# Shaping a minibinder for a Pedobacter CSD domain-containing protein

A leucine on one strand of the target anchors this binding site, with side chains from two binder helices gathered around it. The target is a CSD domain-containing protein from Pedobacter, and the binder is a helical miniprotein of 81 residues.

Target sequence: MRKGIVILIDPVSDKGYIVDENEQDIPFFISSLTGGVEVGDRVTFEIKLSKSGLTAVSIAVYVEQPAKDQSLLPSPLSIYISKESPE

Starting binder: SRRRRRRRRRRELLARLGGVPPEKVEIVDRALKKVEDSDDEEEVLRLLSDAIKEIDEKYGPAPTVILNVLQEFYVDWKADN

This is the structural model for those sequences.
Amino acid sequence: MRKGIVILIDPVSDKGYIVDENEQDIPFFISSLTGGVEVGDRVTFEIKLSKSGLTAVSIAVYVEQPAKDQSLLPSPLSIYISKESPE
Amino acid sequence: SRRRRRRRRRRELLARLGGVPPEKVEIVDRALKKVEDSDDEEEVLRLLSDAIKEIDEKYGPAPTVILNVLQEFYVDWKADN
Repeated sequence: MRKGIVILIDPVSDKGYIVDENEQDIPFFISSLTGGVEVGDRVTFEIKLSKSGLTAVSIAVYVEQPAKDQSLLPSPLSIYISKESPE
Repeated sequence: SRRRRRRRRRRELLARLGGVPPEKVEIVDRALKKVEDSDDEEEVLRLLSDAIKEIDEKYGPAPTVILNVLQEFYVDWKADN
């Protein structure tokens, strides 16, 4: 899956653009979106070749996935406290 | 003939991939060879899109030069068809 950032949304033309990891501008059709996206959103998507050219499809807002809320960080400080005083 | 022109165009475009790892070039070459033998536009678009997907899945985002080569071959295929 590709990752990128939405850099333009133009409702008049029904087009938006994503800059991908290779700094290439990939167009998409706003009407193909299944949810709201805004300029600046991080998205995952696929590239297909259509009659109109290279097109981003299957666009979804990308949410960073912290492994967990860092509670499994063997958080240096939290773990040290646990070591000294087991309950 | 169309097939001969498509084969020549494929070789020209593959030459632009000289800095690309050979495993990615092989995926592109395989897809273009199938497109050479096709007269079905939807099949051609699918074959070229599948090459992008295969590279992206196996090796990470296909570089821009590969995307451009695939798009240019489609444009030339369509003009020739």

That leucine is target L49, met by binder L45 and L48 from helix 3 and Q71 and Y74 from helix 4. Binder E42 and D56 add salt bridges to target K51 and R2, respectively.

Nothing here is measured in a lab: both the structures and the effects on binding are computed predictions. Each step is compared with the baseline, the best design so far.

## Step 1: T64A

Would you expect T64A, in helix 4, to help this binder engage the target?

Result: No, predicted engagement seems unaffected. Threonine packs against target Q24 and hydrogen-bonds to it. Alanine has no hydroxyl and keeps only the packing, which suggests that the bond contributes little. The baseline keeps T64.

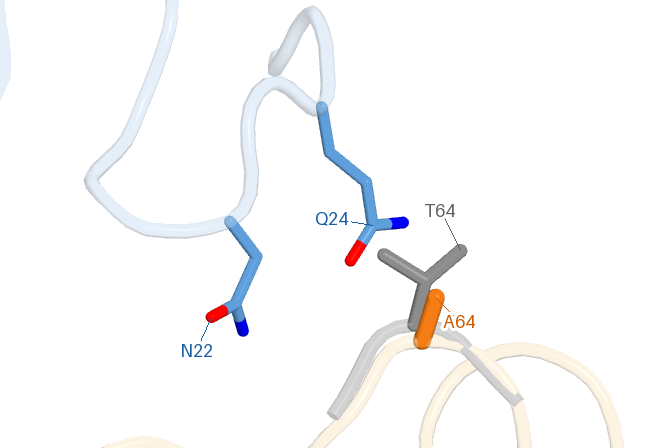
T64A beside target N22 and Q24, with the old side chain in gray, the new one in orange and target residues in blue. Dashes in these pictures mark polar contacts in a single prediction; the description keeps to bonds found in a majority of the models.

## Step 2: E41K, L48V, D56A and L70F

How is binding affected by E41K, L48V and D56A in helix 3, with L70F in helix 4?

Result: Negatively, in the prediction. D56A removes the salt bridge to target R2, while E41K loses contact with target K51 and puts a like charge near it. The shorter V48 still reaches target L49, but positions 70 and 71 lose their hold on it. A new hydrogen bond from binder Y74 to the target K51 backbone does not appear to compensate. Poorer charge pairing is a plausible cause, though no replacement is isolated. The set is dropped.

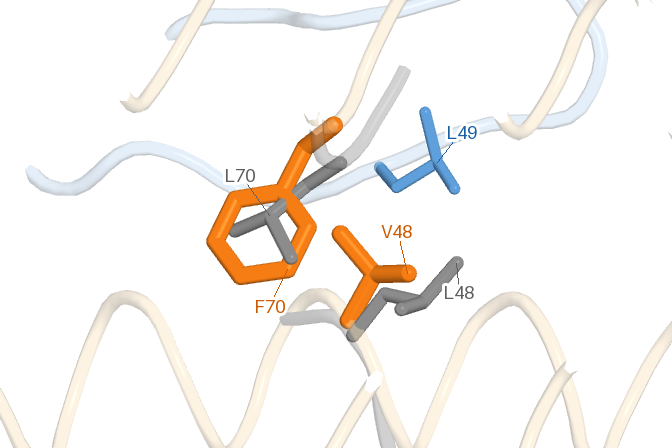
L48V and L70F with target L49.

## Step 3: R2K

How would you rate R2K, in the binder's helix 1, as a modification to binding?

Result: Most likely neutral, as modelled. Both side chains are positive, and neither makes lasting contact with the target. The baseline is unchanged.

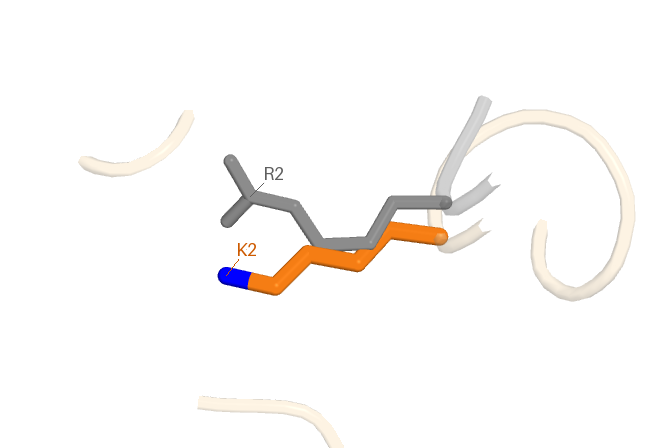
Binder R2K, with no target residue near enough to draw.

## Step 4: R2K, T64A and Q71E

Should the combination of binder R2K, T64A and Q71E be avoided?

Result: Not necessarily; it is predicted to be neutral. In helix 4, Q71 rests against target L49 and L54. The similarly sized glutamate keeps those contacts, reaches target G53 and accepts a hydrogen bond from the target L54 backbone. Meanwhile A64 loses the bond to target Q24 and only grazes it, and binder K2 stays out of the interface. New contacts do not always bring a net gain, and the baseline stands.

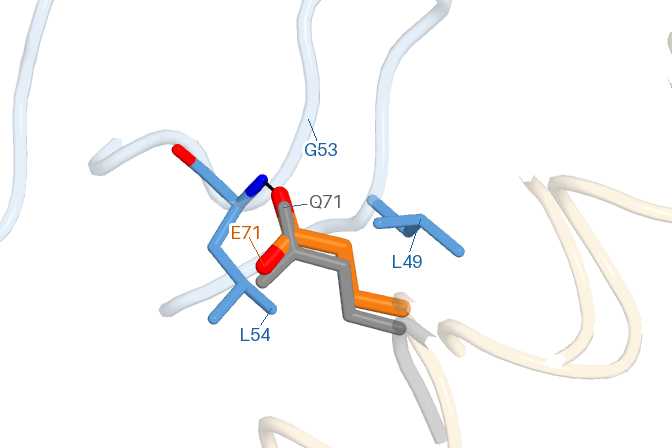
Q71E with target L49, G53 and L54.

## Step 5: A62G

Does A62G, in the loop before helix 4, leave binding intact?

Result: Yes, computed binding is essentially untouched. The backbone hydrogen bonds from A62 to target R2 and N22 fade to faint contacts with the more flexible glycine, while binder L67 gains packing against target I47. Either the bonds matter little or the changes offset each other. A62 stays.

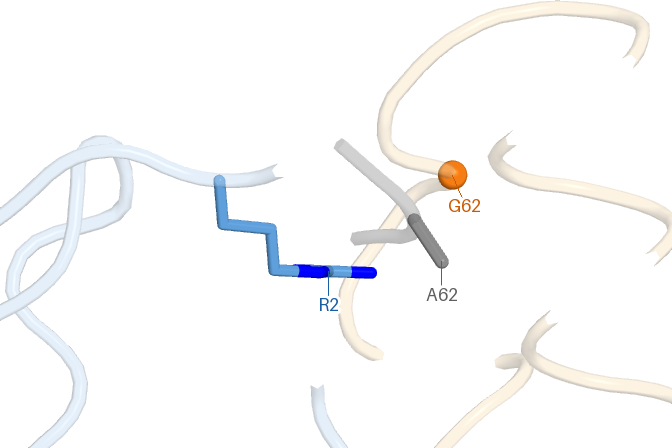
A62G with target R2.

## Step 6: E42V, P61A, L67I and L70P

How would E42V, P61A, L67I and L70P change the interaction with the target?

Result: They are predicted to weaken it. In helix 3, V42 cannot keep the salt bridge to target K51. Other contacts grow: loop residue A61 meets target R2 and bonds through its backbone to target N22, both of which proline only skims. In helix 4, I67 keeps target L54 and adds target Q24. P70 brushes target L49 as leucine does, but proline tends to disrupt helices. That strain or the lost salt bridge may outweigh the gains. None is kept.

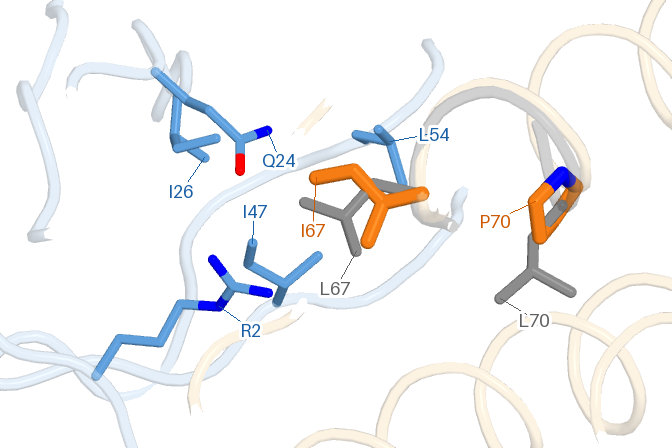
L67I and L70P with target R2, Q24, I26, I47 and L54.

## Step 7: L67E, L70E and Y74F

Would you expect L67E, L70E and Y74F, all in helix 4, to help the binder engage?

Result: No, they are expected to hinder engagement. E67 keeps contact with target L54 and gains a salt bridge to target R2 and a hydrogen bond to target Q24, but lies near the like charge of target D20. E70 still only grazes target L49, and F74 loosens the tyrosine's packing against target L49 and K51. Placing acids beside a nonpolar patch may cost more than the new bonds return. The baseline holds.

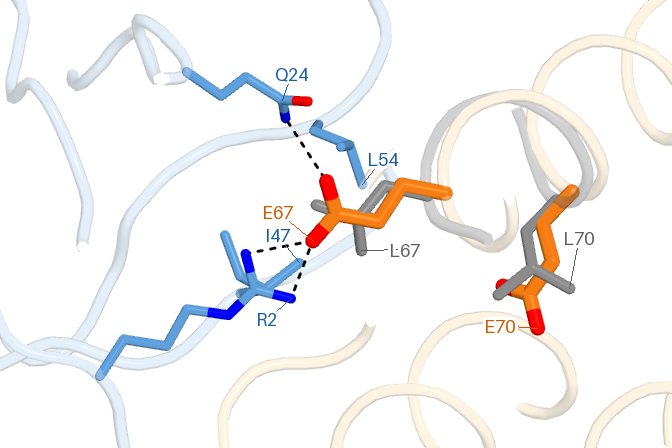
L67E and L70E with target R2, Q24, I47 and L54.

## Step 8: E57R, Q71E and V75F

How is binding affected by E57R in helix 3, with Q71E and V75F in helix 4?

Result: Positively, according to the prediction. Valine at 75 has no lasting target contact, whereas the larger phenylalanine lies against target G53, whose lack of a side chain leaves room for a ring. E71 again adds target G53 and the bond to the target L54 backbone. Position 57 remains outside the interface. Because Q71E brings no net gain in the step 4 combination, F75 is a plausible contributor, but it is not tested alone. All three enter the baseline.

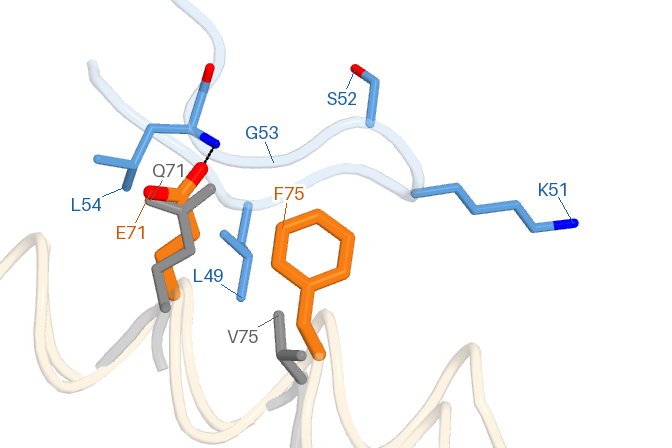
Q71E and V75F with target L49, K51, S52, G53 and L54.

## Step 9: N81Q

How would you rate N81Q, at the binder's C-terminus?

Result: Most likely beneficial, as computed. The amide side chain grows by one carbon, but neither version holds on to the target, so the contacts do not explain the gain. Q81 joins the baseline.

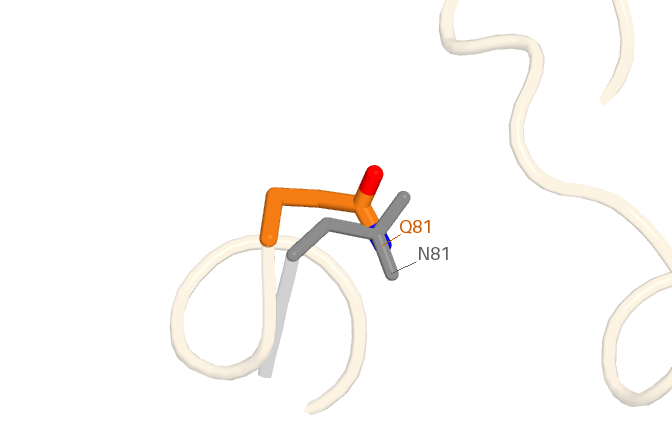
N81Q, with no target residue near enough to draw.

## Step 10: I52E, T64S and Y74L

Should I52E in helix 3, combined with T64S and Y74L in helix 4, be avoided?

Result: Yes, predicted binding drops. E52 still touches target I47, but takes over the salt bridge to target R2 from binder D56. S64 keeps the hydrogen bond to target Q24 without the packing. L74 only skims target L49, S50 and G53, where tyrosine sits against target L49 and K51. This step alone cannot apportion the loss, and the set is discarded.

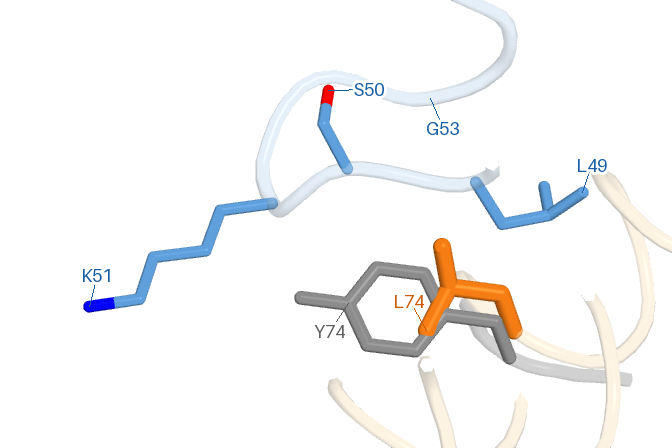
Y74L with target L49, S50, K51 and G53.

## Step 11: T64S

Does T64S by itself leave binding intact?

Result: Yes, it is essentially untouched in the prediction. Serine retains the hydroxyl that bonds to target Q24, and the packing lost with threonine's methyl group seems dispensable. This points to the other replacements in step 10. The baseline retains T64.

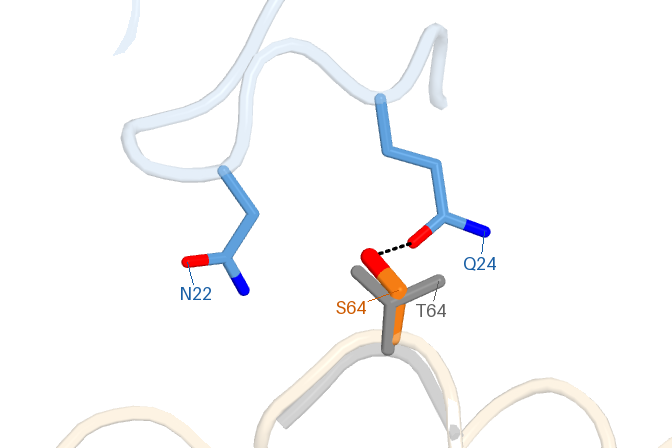
T64S with target N22 and Q24.

## Step 12: L45F

How would L45F, in helix 3, change the interaction with the target?

Result: It would weaken the modelled interaction. Phenylalanine meets target L49, S50 and K51 just as leucine does, but binder E41 loses its packing against target K51, and binder E71 against target L49. The ring may be too bulky for its neighbours to settle. L45 stays.

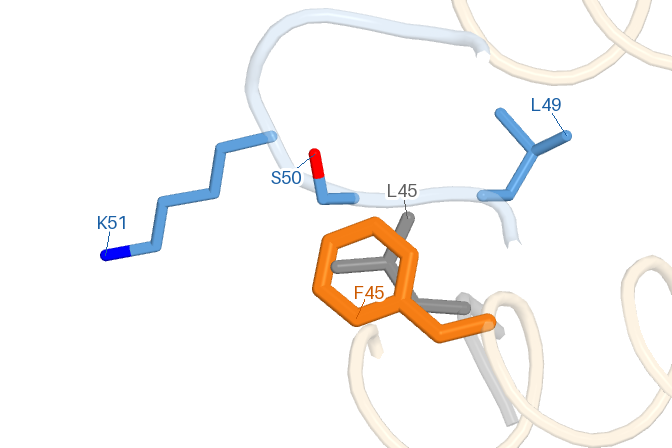
L45F with target L49, S50 and K51.

## Step 13: D56Y, P61Q and L70R

Would you expect D56Y, P61Q and L70R to help the binder engage the target?

Result: No, they are predicted to hinder engagement severely. In the baseline, D56 in helix 3 pairs with target R2, loop residue P61 rests against that same arginine, and L70 in helix 4 brushes target L49. The variant cannot be placed reliably on the target, so its contacts are unknown. Disturbing the partners of target R2 is one possible cause. The baseline is unchanged.

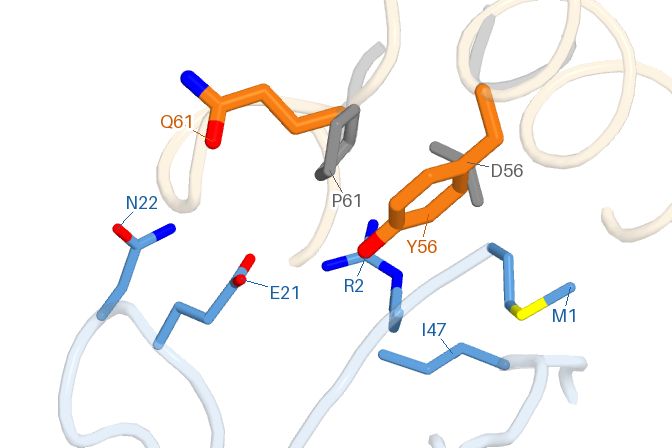
D56Y and P61Q laid onto the baseline's pose, with target M1, R2, E21, N22 and I47.

## Step 14: I52E

How is binding affected by I52E alone?

Result: Very negatively, as computed. Isoleucine gives target I47 a nonpolar partner. Glutamate still touches it, but again pairs with target R2 in place of binder D56, which turns to the target M1 backbone. Binder L67 loses its packing against target I47, and binder S49 against target K48. A charge here probably disrupts a hydrophobic patch while merely trading salt bridges. The contacts do not explain why the step 10 combination suffers less. I52 stays.

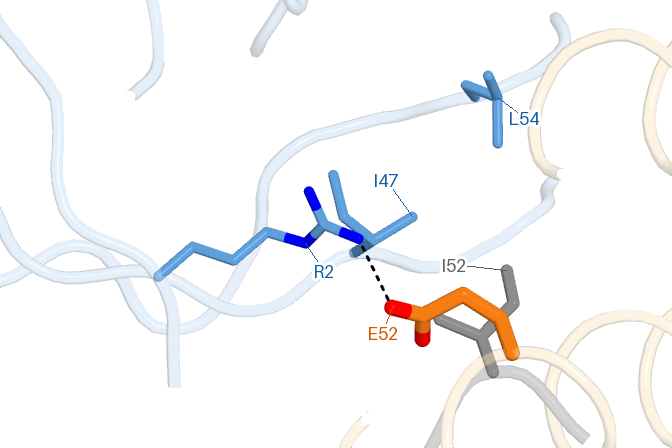
I52E with target R2, I47 and L54.

## Step 15: E41S, L67V, Y74F and F75K

How would you rate E41S in helix 3, with L67V, Y74F and F75K in helix 4?

Result: Most likely very harmful, going by the prediction. S41 no longer reaches target K51, and the shorter V67 keeps target L54 but loses target I47. F74 leaves target L49 and K51 and only grazes target S50. Both K75 and binder E71 lose their packing against target G53. Thinner packing across the site probably accounts for the large drop. None is carried forward.

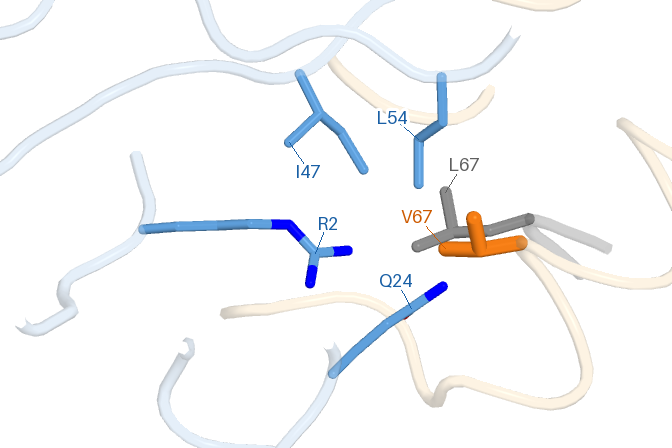
L67V with target R2, Q24, I47 and L54.

## Step 16: A62E

Should the loop replacement A62E be avoided?

Result: Yes, modelled binding drops. The backbone hydrogen bond at this position moves from target R2 to target N22. Glycine loses the original bond harmlessly in step 5, so glutamate's bulk or charge is the likelier cause, perhaps because acidic target E21 lies near this loop. A62 remains.

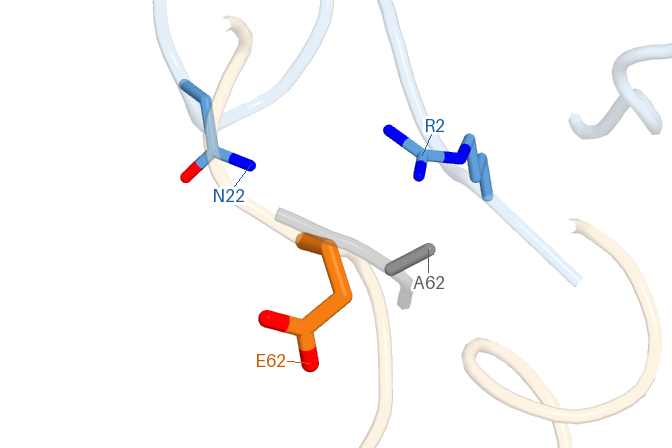
A62E with target R2 and N22.

## Step 17: R5L, K53S, K58R and T64A

Do R5L in helix 1, K53S and K58R in helix 3, and T64A in helix 4 leave binding intact?

Result: Yes, and they are predicted to improve it. Positions 5 and 58 stay clear of the target, while S53 newly brushes target K48. A64 gives up the bond to target Q24, and binder E41 gains a salt bridge to target K51. Removing a lysine near target K48 may ease repulsion, but no single replacement can be credited, and T64A alone is neutral in step 1. All four enter the baseline.

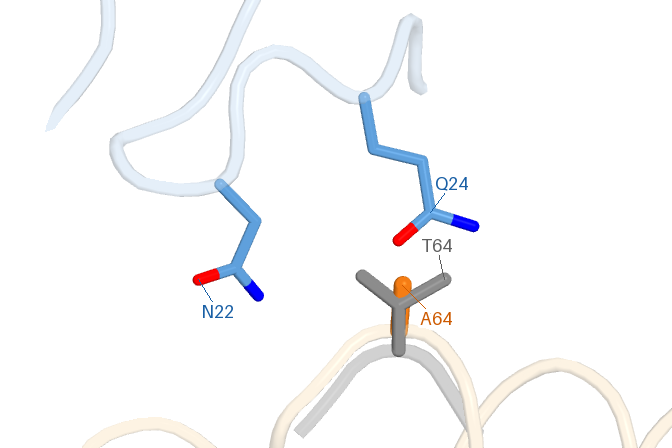
T64A with target N22 and Q24.

## The final design

The best design comes from step 17 and carries R5L, K53S, E57R, K58R, T64A, Q71E, V75F and N81Q. Its predicted binding is far better than that of the starting binder, and its interface is modelled with confidence.

Final binder: SRRRLRRRRRRELLARLGGVPPEKVEIVDRALKKVEDSDDEEEVLRLLSDAISEIDRRYGPAPAVILNVLEEFYFDWKADQ

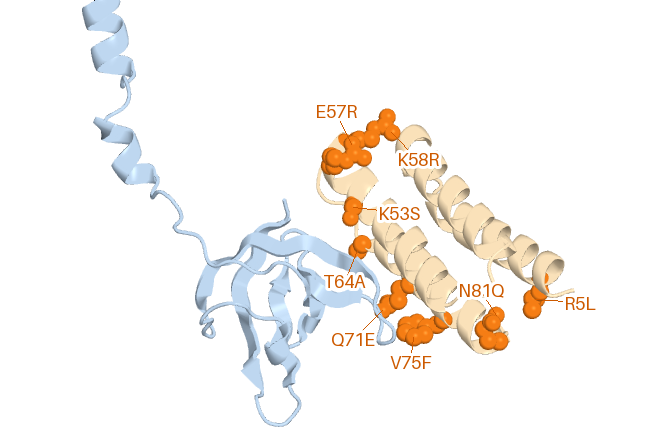
The whole final complex, with the target in pale blue, the binder in pale orange and side chains that differ from the start as orange spheres.

## What this target wants from a binder

The predictions favor aliphatic side chains over target I47, L49 and L54, supplied by binder L45, L48, I52 and L67. Around that core, they favor acids at binder 41 and 42 for target K51, and at 56 for target R2. Along helix 4, they favor Y74 against target K51, E71 bonded to the target L54 backbone, and F75 over target G53. Positions 45 and 52 are supported by single replacements, the others only by combinations.

Binder position 64 tolerates threonine, serine or alanine, and position 62 suits a small residue such as alanine or glycine. The clearest things to avoid are glutamate at 52 or 62 and phenylalanine at 45. Combinations that remove the binder's interface acids, or replace L67, L70 or Y74, are also predicted to weaken binding.